# A nanobody at the surface of an AP2 domain-containing protein

The target, an AP2 domain-containing protein from Oxalobacteraceae (possibly just one domain of it): MPIKYVGCYEIDYTAERLRGCGSWGAYVAIFTQSPNPMHRYNVTSKQRVRADQLFATEAEAQEQAADAAQSLVASRQRKYSTGA

The starting binder, a 125-residue nanobody: DVQLVESGGGLVQPGGSLRLSCAASGRSIDDLIVGWFRQAPGKAREFVVAIMRNQALNDAVSLEGRFTISRDNAKNTVYLQINSLRPEDTAVYYCASVEYGKNIRFTDPDSYDYWGQGTLVTVSS

In silico complex, binder last:
């Protein structure tokens, strides 16, 4: 599963083939580091993003998942700043 | 070529229900995304719901769960059940189709290649 790091967030993003052939959906899950360095807290459970779209290839869906996840994390950082 | 024929429209009182049908020919609905759109007079065509195989494709925020899509493969037909009808649901309802497997925004009418002629739903007070 592809992973991107933005600040203290770890973003797991993926494409999954939807039922039937030929279409892909974009999915993300977001985690943050815990005070315990051996594990991470789940911030957003795996969910579909860009849900009004179907993608022809895995690569296109992954790109859109990464873009959507980065926007979601940026919004969360502004709203829930830790002050750190 | 795909041909689509809608039926089941009519005049109904507020709070009533209708089931619209979209009979497809020329291609199996297993190979298609089939969507429902509606257009009220003087307004843009609006996405209602779509189906791909047995999976509904909807905007979870819209329509308050009053619209349910289903299909019958033996009849190569897609259905739209409309419950708790309101005057603002008055529109011509269209079904549309497109092959899946390409980049598609299924809420966009321009994504669909084939259209039916439409069936009128009138909700009168």
């Amino acid at each position: 599963m592809p992973i991107k790091y933005v600040g203290c967030y770890e973003i797991d993003y993926t494409a999954e083939r939807l039922r039937g052939c030929g279409s892909w959906g974009a999915y993300v899950a977001i985690f943050t580091q815990s005070p315990n360095p051996m594990h991470r807290y789940n911030v957003t459970s795996k969910q579909r993003v860009r849900a009004d779209q179907l993608f022809a290839t895995e690569a296109e869906a992954q790109e859109q998942a990464a873009d959507a996840a980065q926007s979601l994390v940026a919004s969360r950082q502004r709203k829930y700043s830790t002050g750190a | 070529d795909v041909q689509l024929v809608e039926s089941g429209g009519g005049l109904v009182q507020p709070g009533g229900s209708l089931r619209l049908s979209c009979a497809a020919s020329g291609r199996s609905i297993d190979d298609l995304i089939v969507g429902w759109f509606r257009q009220a007079p003087g307004k843009a065509r609006e996405f209602v719901v779509a189906i791909m195989r047995n999976q509904a494709l909807n905007d979870a925020v819209s329509l308050e769960g009053r619209f349910t899509i289903s299909r019958d493969n033996a009849k190569n037909t897609v259905y739209l059940q409309i419950n708790s009808l309101r005057p603002e649901d008055t529109a011509v309802y269209y079904c549309a189709s497109v092959e899946y497997g390409k980049n598609i925004r299924f809420t966009d009418p321009d994504s669909y290649d084939y259209w039916g002629q439409g069936t009128l739903v009138t909700v009168s007070s």

The site consists mostly of two stretches of the target, L18 to S23 and A51 to A56, together with E60 on a nearby helix. The nanobody's CDR2 loop meets the first stretch, while CDR3 reaches both, running along the second through backbone hydrogen bonds. Residues are numbered sequentially along each chain, without an antibody numbering scheme.

Every structure and binding effect here is computed, and none is measured. Each mutant is made from, and compared with, the working design, meaning the best one so far.

## CDR2 and the neighbouring CDR3 loop

Binder M52, in CDR2, rests against target L18. What does M52->A do to affinity?

Prediction: Affinity increases, and this mutant becomes the working design. The alanine only grazes target G20, C21 and L54, but contacts appear elsewhere. Binder L57 meets target L54, and binder Y100 hydrogen-bonds to the backbone of target C21 and S23. Removing the long methionine probably lets the surrounding loops settle closer.

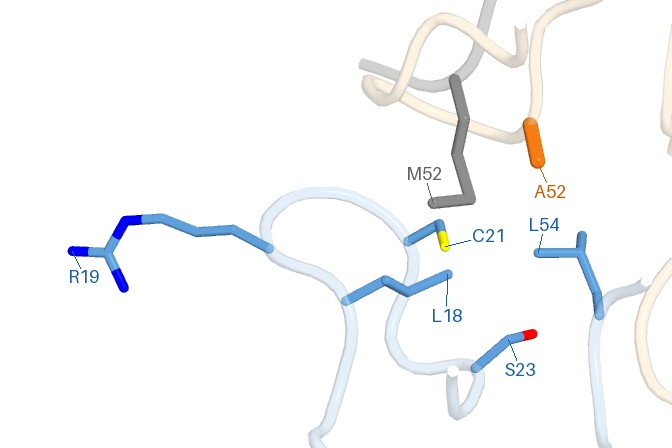
M52->A near target L18, C21 and L54, with the old side chain in gray, the new one in orange and target residues in blue. Here and below, any dashes link polar atoms that lie close in one sampled model; only those that persist from model to model count as bonds in the text.

Binder R53 lies against target C21 and hydrogen-bonds to its backbone. Binder F106, in CDR3, covers target A51 through L54 and makes a backbone hydrogen bond with D52. How would you describe the impact of R53->L/F106->Y on binding?

Prediction: Strongly negative, most likely. The mutant has no reliable placement on the target. Leucine has no side-chain hydrogen bond donor, and tyrosine adds a hydroxyl that may not fit, so either could be responsible.

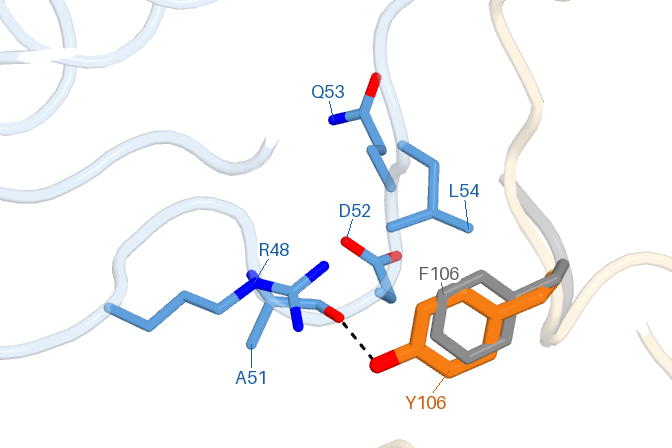
F106->Y beside target R48, A51, D52, Q53 and L54.

Binder N54 touches target G20, and their backbones share a hydrogen bond. Its neighbour Q55 sits against target G20 and C21. Is there any binding benefit from N54->Y/Q55->S?

Prediction: None. The pair is a liability, and its pose is uncertain. A tyrosine may be awkward in this part of CDR2, while serine offers less surface to the target loop than glutamine does.

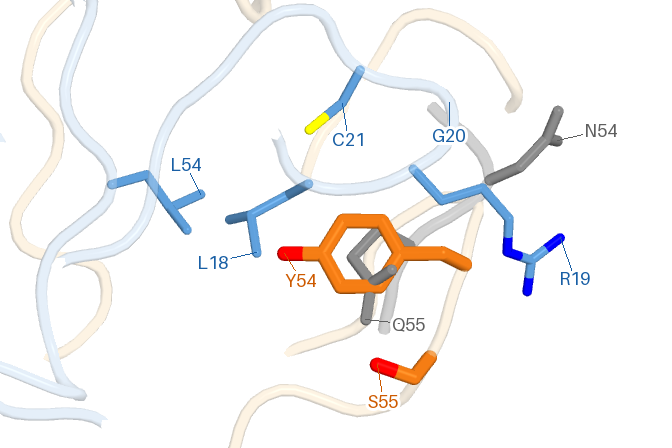
N54->Y/Q55->S beside target L18 through C21 and L54.

## CDR3 along target A51 to E60, and its flanking loops

Binder G101 only brushes target A56, while binder F106 spans target A51 through L54. What happens to affinity with G101->W/F106->N?

Prediction: Affinity falls sharply, and no dependable complex emerges. A small polar amide is a poor substitute for a broad nonpolar ring, and tryptophan may strain a loop shaped around glycine. This mutant cannot separate the two explanations.

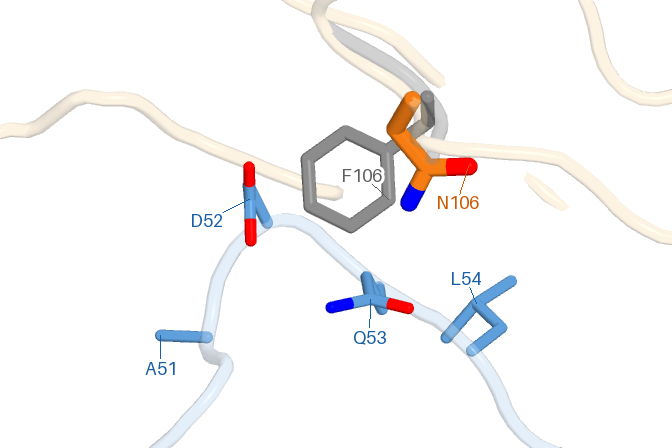
F106->N, laid onto the earlier design's pose, with target A51 through L54.

Return to binder R53, on target C21, and binder F106, on target A51 through L54. How would you rate R53->V/F106->H?

Prediction: Very unfavorable, most likely, with no clear docking position. Histidine keeps a ring but makes it smaller and more polar. Valine gives up arginine's reach and its hydrogen bonding, so both changes remain suspects.

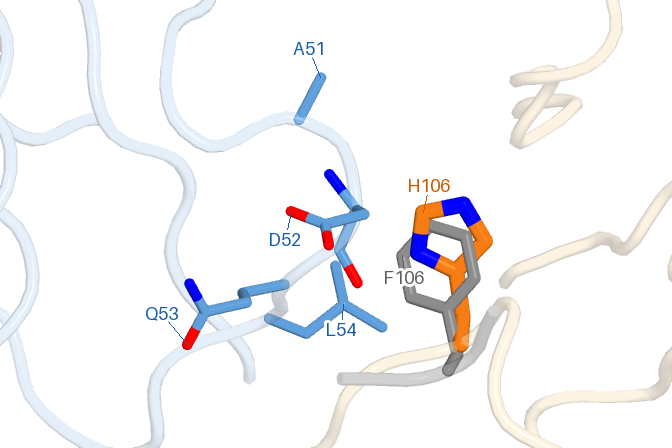
F106->H beside target A51, D52, Q53 and L54.

Binder I33, in CDR1, makes marginal contact with target L54. Binder N103, in CDR3, leans on target F55 and hydrogen-bonds to both E60 and the backbone of A56. Does binding gain from I33->W/N103->F?

Prediction: No, it suffers badly, and the binder cannot be placed with confidence. Phenylalanine's side chain cannot hydrogen-bond as asparagine's does, which could leave the carboxylate of target E60 without a partner. The tryptophan may also crowd the binder's loops.

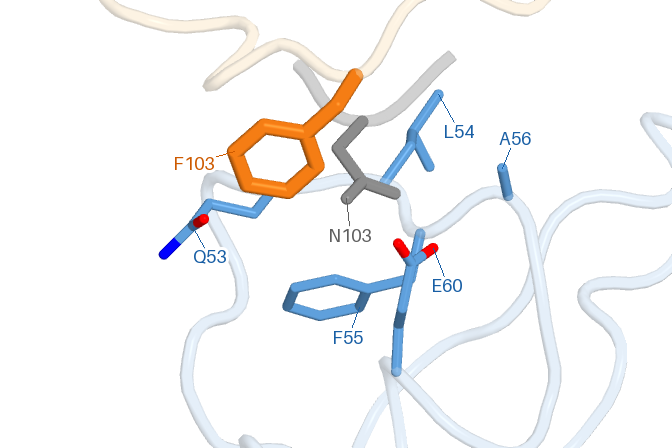
N103->F, laid onto the earlier design's pose, with target Q53 through A56 and E60.

Binder L57 and I104 both press against target L54, and I104 also pairs with its backbone. How does affinity respond to L57->Y/I104->S?

Prediction: It drops steeply, and the pose becomes unreliable. Serine could still make the backbone bond, but it provides little nonpolar cover for the target's leucine. Tyrosine at 57 may also be too large to sit beside that residue.

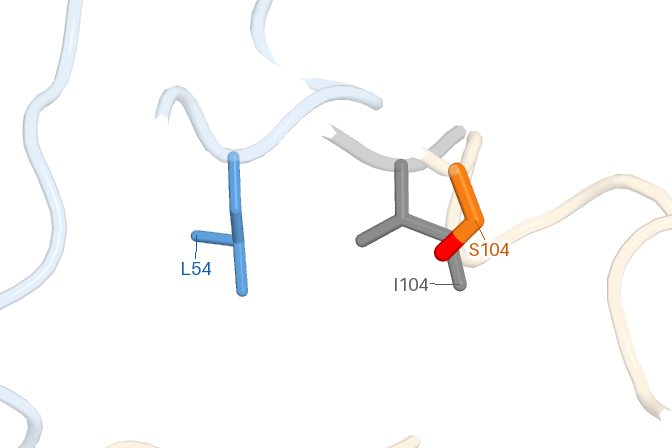
I104->S, laid onto the earlier design's pose, next to target L54.

Binder K102 skims target L54 and A56, and binder N103 holds its contacts with target F55, A56 and E60. What impact would you expect from K102->R/N103->T?

Prediction: Positive, most likely, and both changes join the working design. The arginine remains as peripheral as the lysine. The threonine keeps both hydrogen bonds and the F55 contact, and now also nestles against target E60, although binder Y100 loses its bond to the backbone of target C21. A compact polar side chain plausibly fits this spot well, but neither change is tested alone.

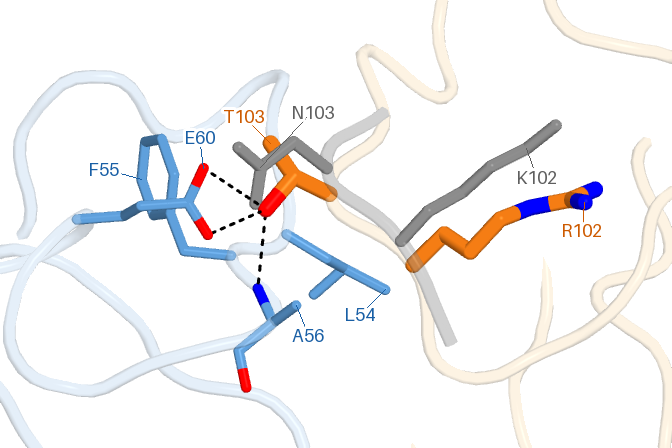
K102->R/N103->T beside target L54, F55, A56 and E60.

Binder R105 lies along target D52 and Q53 and forms a salt bridge with D52. Is anything gained from R105->Y?

Prediction: No, binding weakens. Tyrosine still touches both target residues, and binder Y100 picks up a hydrogen bond to target S23, but the salt bridge is gone. Since this is a single change, it suggests that the positive charge opposite target D52 is worth more than surface contact alone.

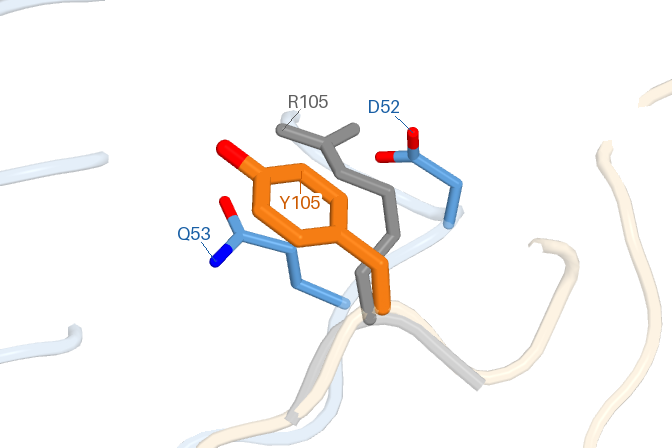
R105->Y facing target D52 and Q53.

Binder T107 touches target D52, beside the patch covered by binder F106. What is the effect of F106->T/T107->V on affinity?

Prediction: A large decrease, with no trustworthy pose. Valine is about the size of threonine, whereas threonine at 106 removes a whole ring from the interface. That makes 106 the likelier cause, though the lost hydroxyl at 107 could matter too.

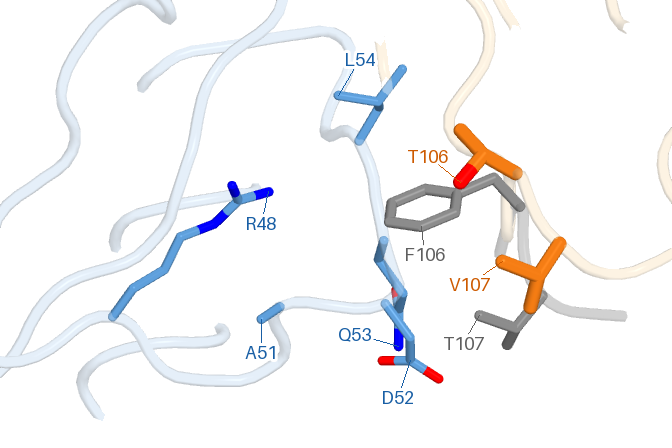
F106->T/T107->V beside target R48 and A51 through L54.

## The L18 to C21 stretch and the D52 patch

In the working design, binder Q55 contacts target L18, G20 and C21 and hydrogen-bonds to the backbone of G20. Binder Y100 touches target C21 and bonds to the backbone of G22. How would you judge Q55->R/Y100->A?

Prediction: Favorable, most likely, so the working design takes both changes. The arginine keeps all three packing contacts and hydrogen-bonds to the backbone of target R19 instead, despite coming close to the like charge of target R48. The alanine makes no lasting contact, so the tyrosine appears dispensable here. The gain could come from arginine's reach, from shedding the ring, or from both.

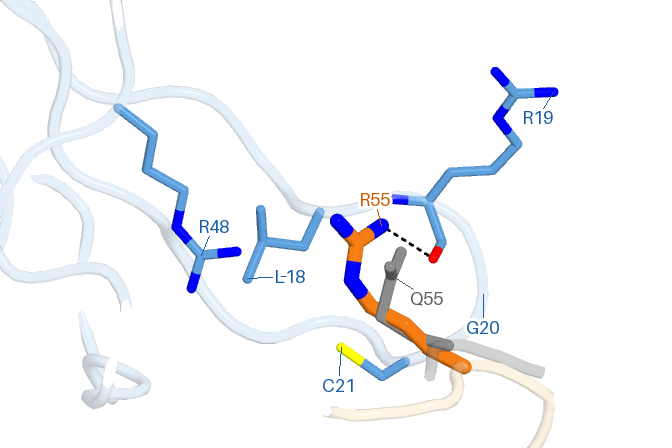
Q55->R among target L18, R19, G20, C21 and R48.

Binder R55 now bonds to the backbone of target R19 and sits near R48, while binder R105 pairs with target D52. Would binding profit from R55->M/R105->Q?

Prediction: No, it is weakened. Methionine keeps the packing and removes the like-charge pairing, but loses the hydrogen bond. Glutamine turns the salt bridge into a neutral hydrogen bond, and binder R53 slips off target C21. The result agrees with R105->Y, so the lost charge at 105 may be enough to explain it.

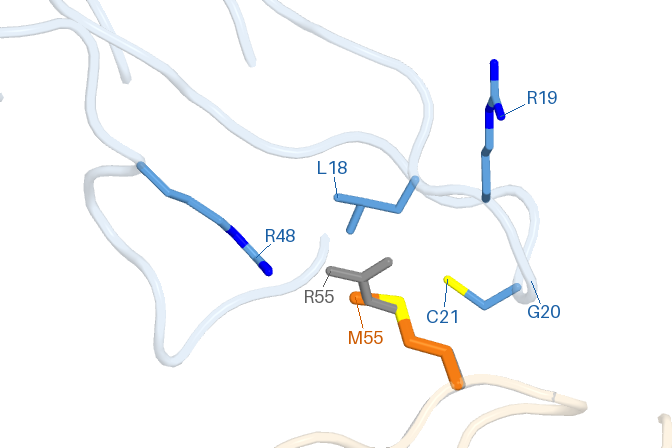
R55->M among target L18 through C21 and R48.

Binder A52 lightly touches target G20 and C21, and binder N54 lies on G20 with their backbones paired. Where does A52->G/N54->E take affinity?

Prediction: Far lower. Glutamate keeps the G20 contacts, and glycine just grazes that residue. Binder I33 gains contact with target L54, and binder R53 gains a backbone bond to target G20. However, R53 leaves target C21, and binder R55 loses both target L18 and its bond to R19. CDR2 seems to shift, perhaps because glycine loosens it or the new charge disturbs it.

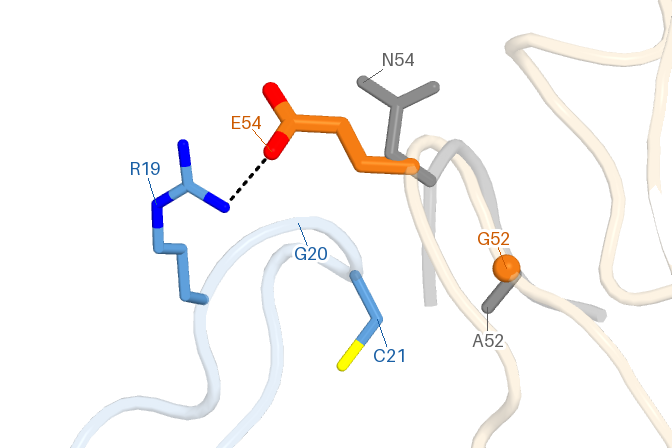
A52->G/N54->E beside target R19, G20 and C21.

Binder F106 still covers target A51 through L54. How would you describe the impact of F106->I on its own?

Prediction: Negative, most likely. Isoleucine retains the backbone bond and the contacts with target D52 and L54, but misses A51 and Q53. Binder R53 also loses target C21. Being nonpolar is apparently not enough, and the breadth of the flat ring seems to matter.

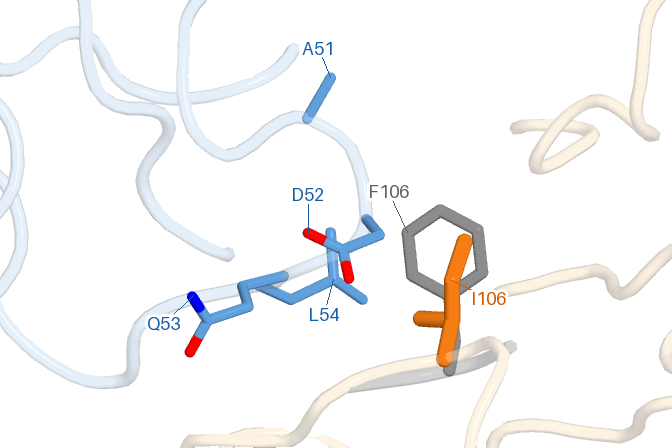
F106->I beside target A51, D52, Q53 and L54.

Binder A52 sits at the edge of target G20 and C21, and binder R105 holds the salt bridge to target D52. Is there a benefit from A52->K/R105->N?

Prediction: None. It is a severe liability, and the pose is unresolved. Asparagine removes the charge at 105, and lysine restores a long side chain where shortening one was favorable. Both probably contribute.

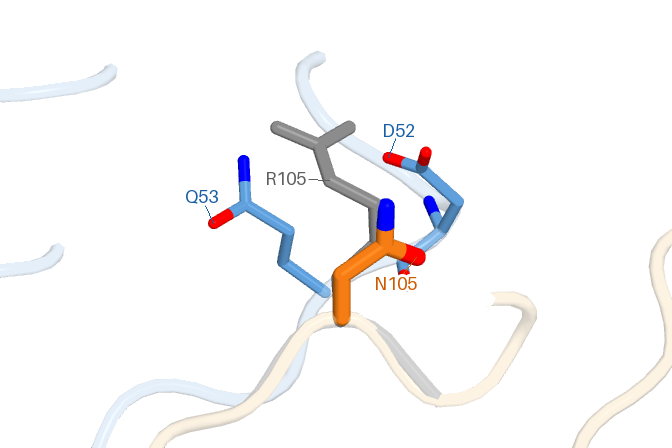
R105->N, laid onto the earlier design's pose, with target D52 and Q53.

Binder G101 makes slight contact with target A56, and binder I104 now engages target L54 through its backbone bond. What does G101->R/I104->F do to affinity?

Prediction: Affinity decreases. The arginine only brushes A56, while the phenylalanine keeps the backbone bond and adds packing against L54. These contacts do not explain the loss, which might come from a less comfortable CDR3 shape.

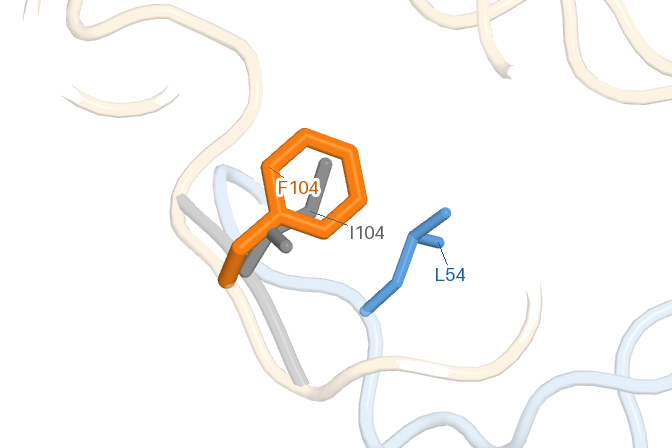
I104->F next to target L54.

## The whole interface

The best design overall carries M52->A/Q55->R/Y100->A/K102->R/N103->T. It is predicted to bind far better than the starting nanobody, with moderate confidence in the modelled interface.

Its sequence: DVQLVESGGGLVQPGGSLRLSCAASGRSIDDLIVGWFRQAPGKAREFVVAIARNRALNDAVSLEGRFTISRDNAKNTVYLQINSLRPEDTAVYYCASVEAGRTIRFTDPDSYDYWGQGTLVTVSS

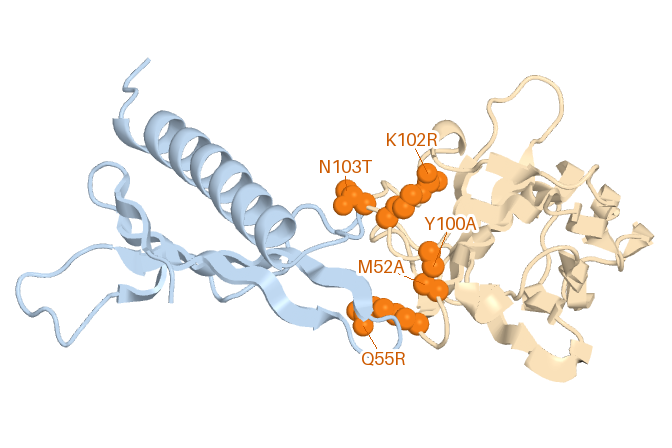
The whole final complex, with the target in pale blue, the binder in pale orange and the side chains that differ from the start as orange spheres.

What does this target want from a binder? The predictions favor a CDR3 that pairs its backbone with target L54 and D52 through binder positions 104 and 106. They favor phenylalanine at 106 to cover target A51 through L54, and arginine at 105 to meet the charge of target D52. Single changes support both preferences. With less certainty, they favor a small hydrogen-bonding side chain such as threonine at 103, facing target A56 and E60.

In CDR2, the predictions favor alanine at 52, with R53, N54 and R55 along the target's L18 to C21 stretch and L57 against target L54. Apart from the alanine, that evidence comes from paired changes.

The computed results argue against replacing the ring at 106, neutralizing 105 or putting a long side chain at 52. More tentatively, they discourage glycine at 52, bulk at 101 or 103, and swapping the isoleucine at 104 for something much smaller or larger.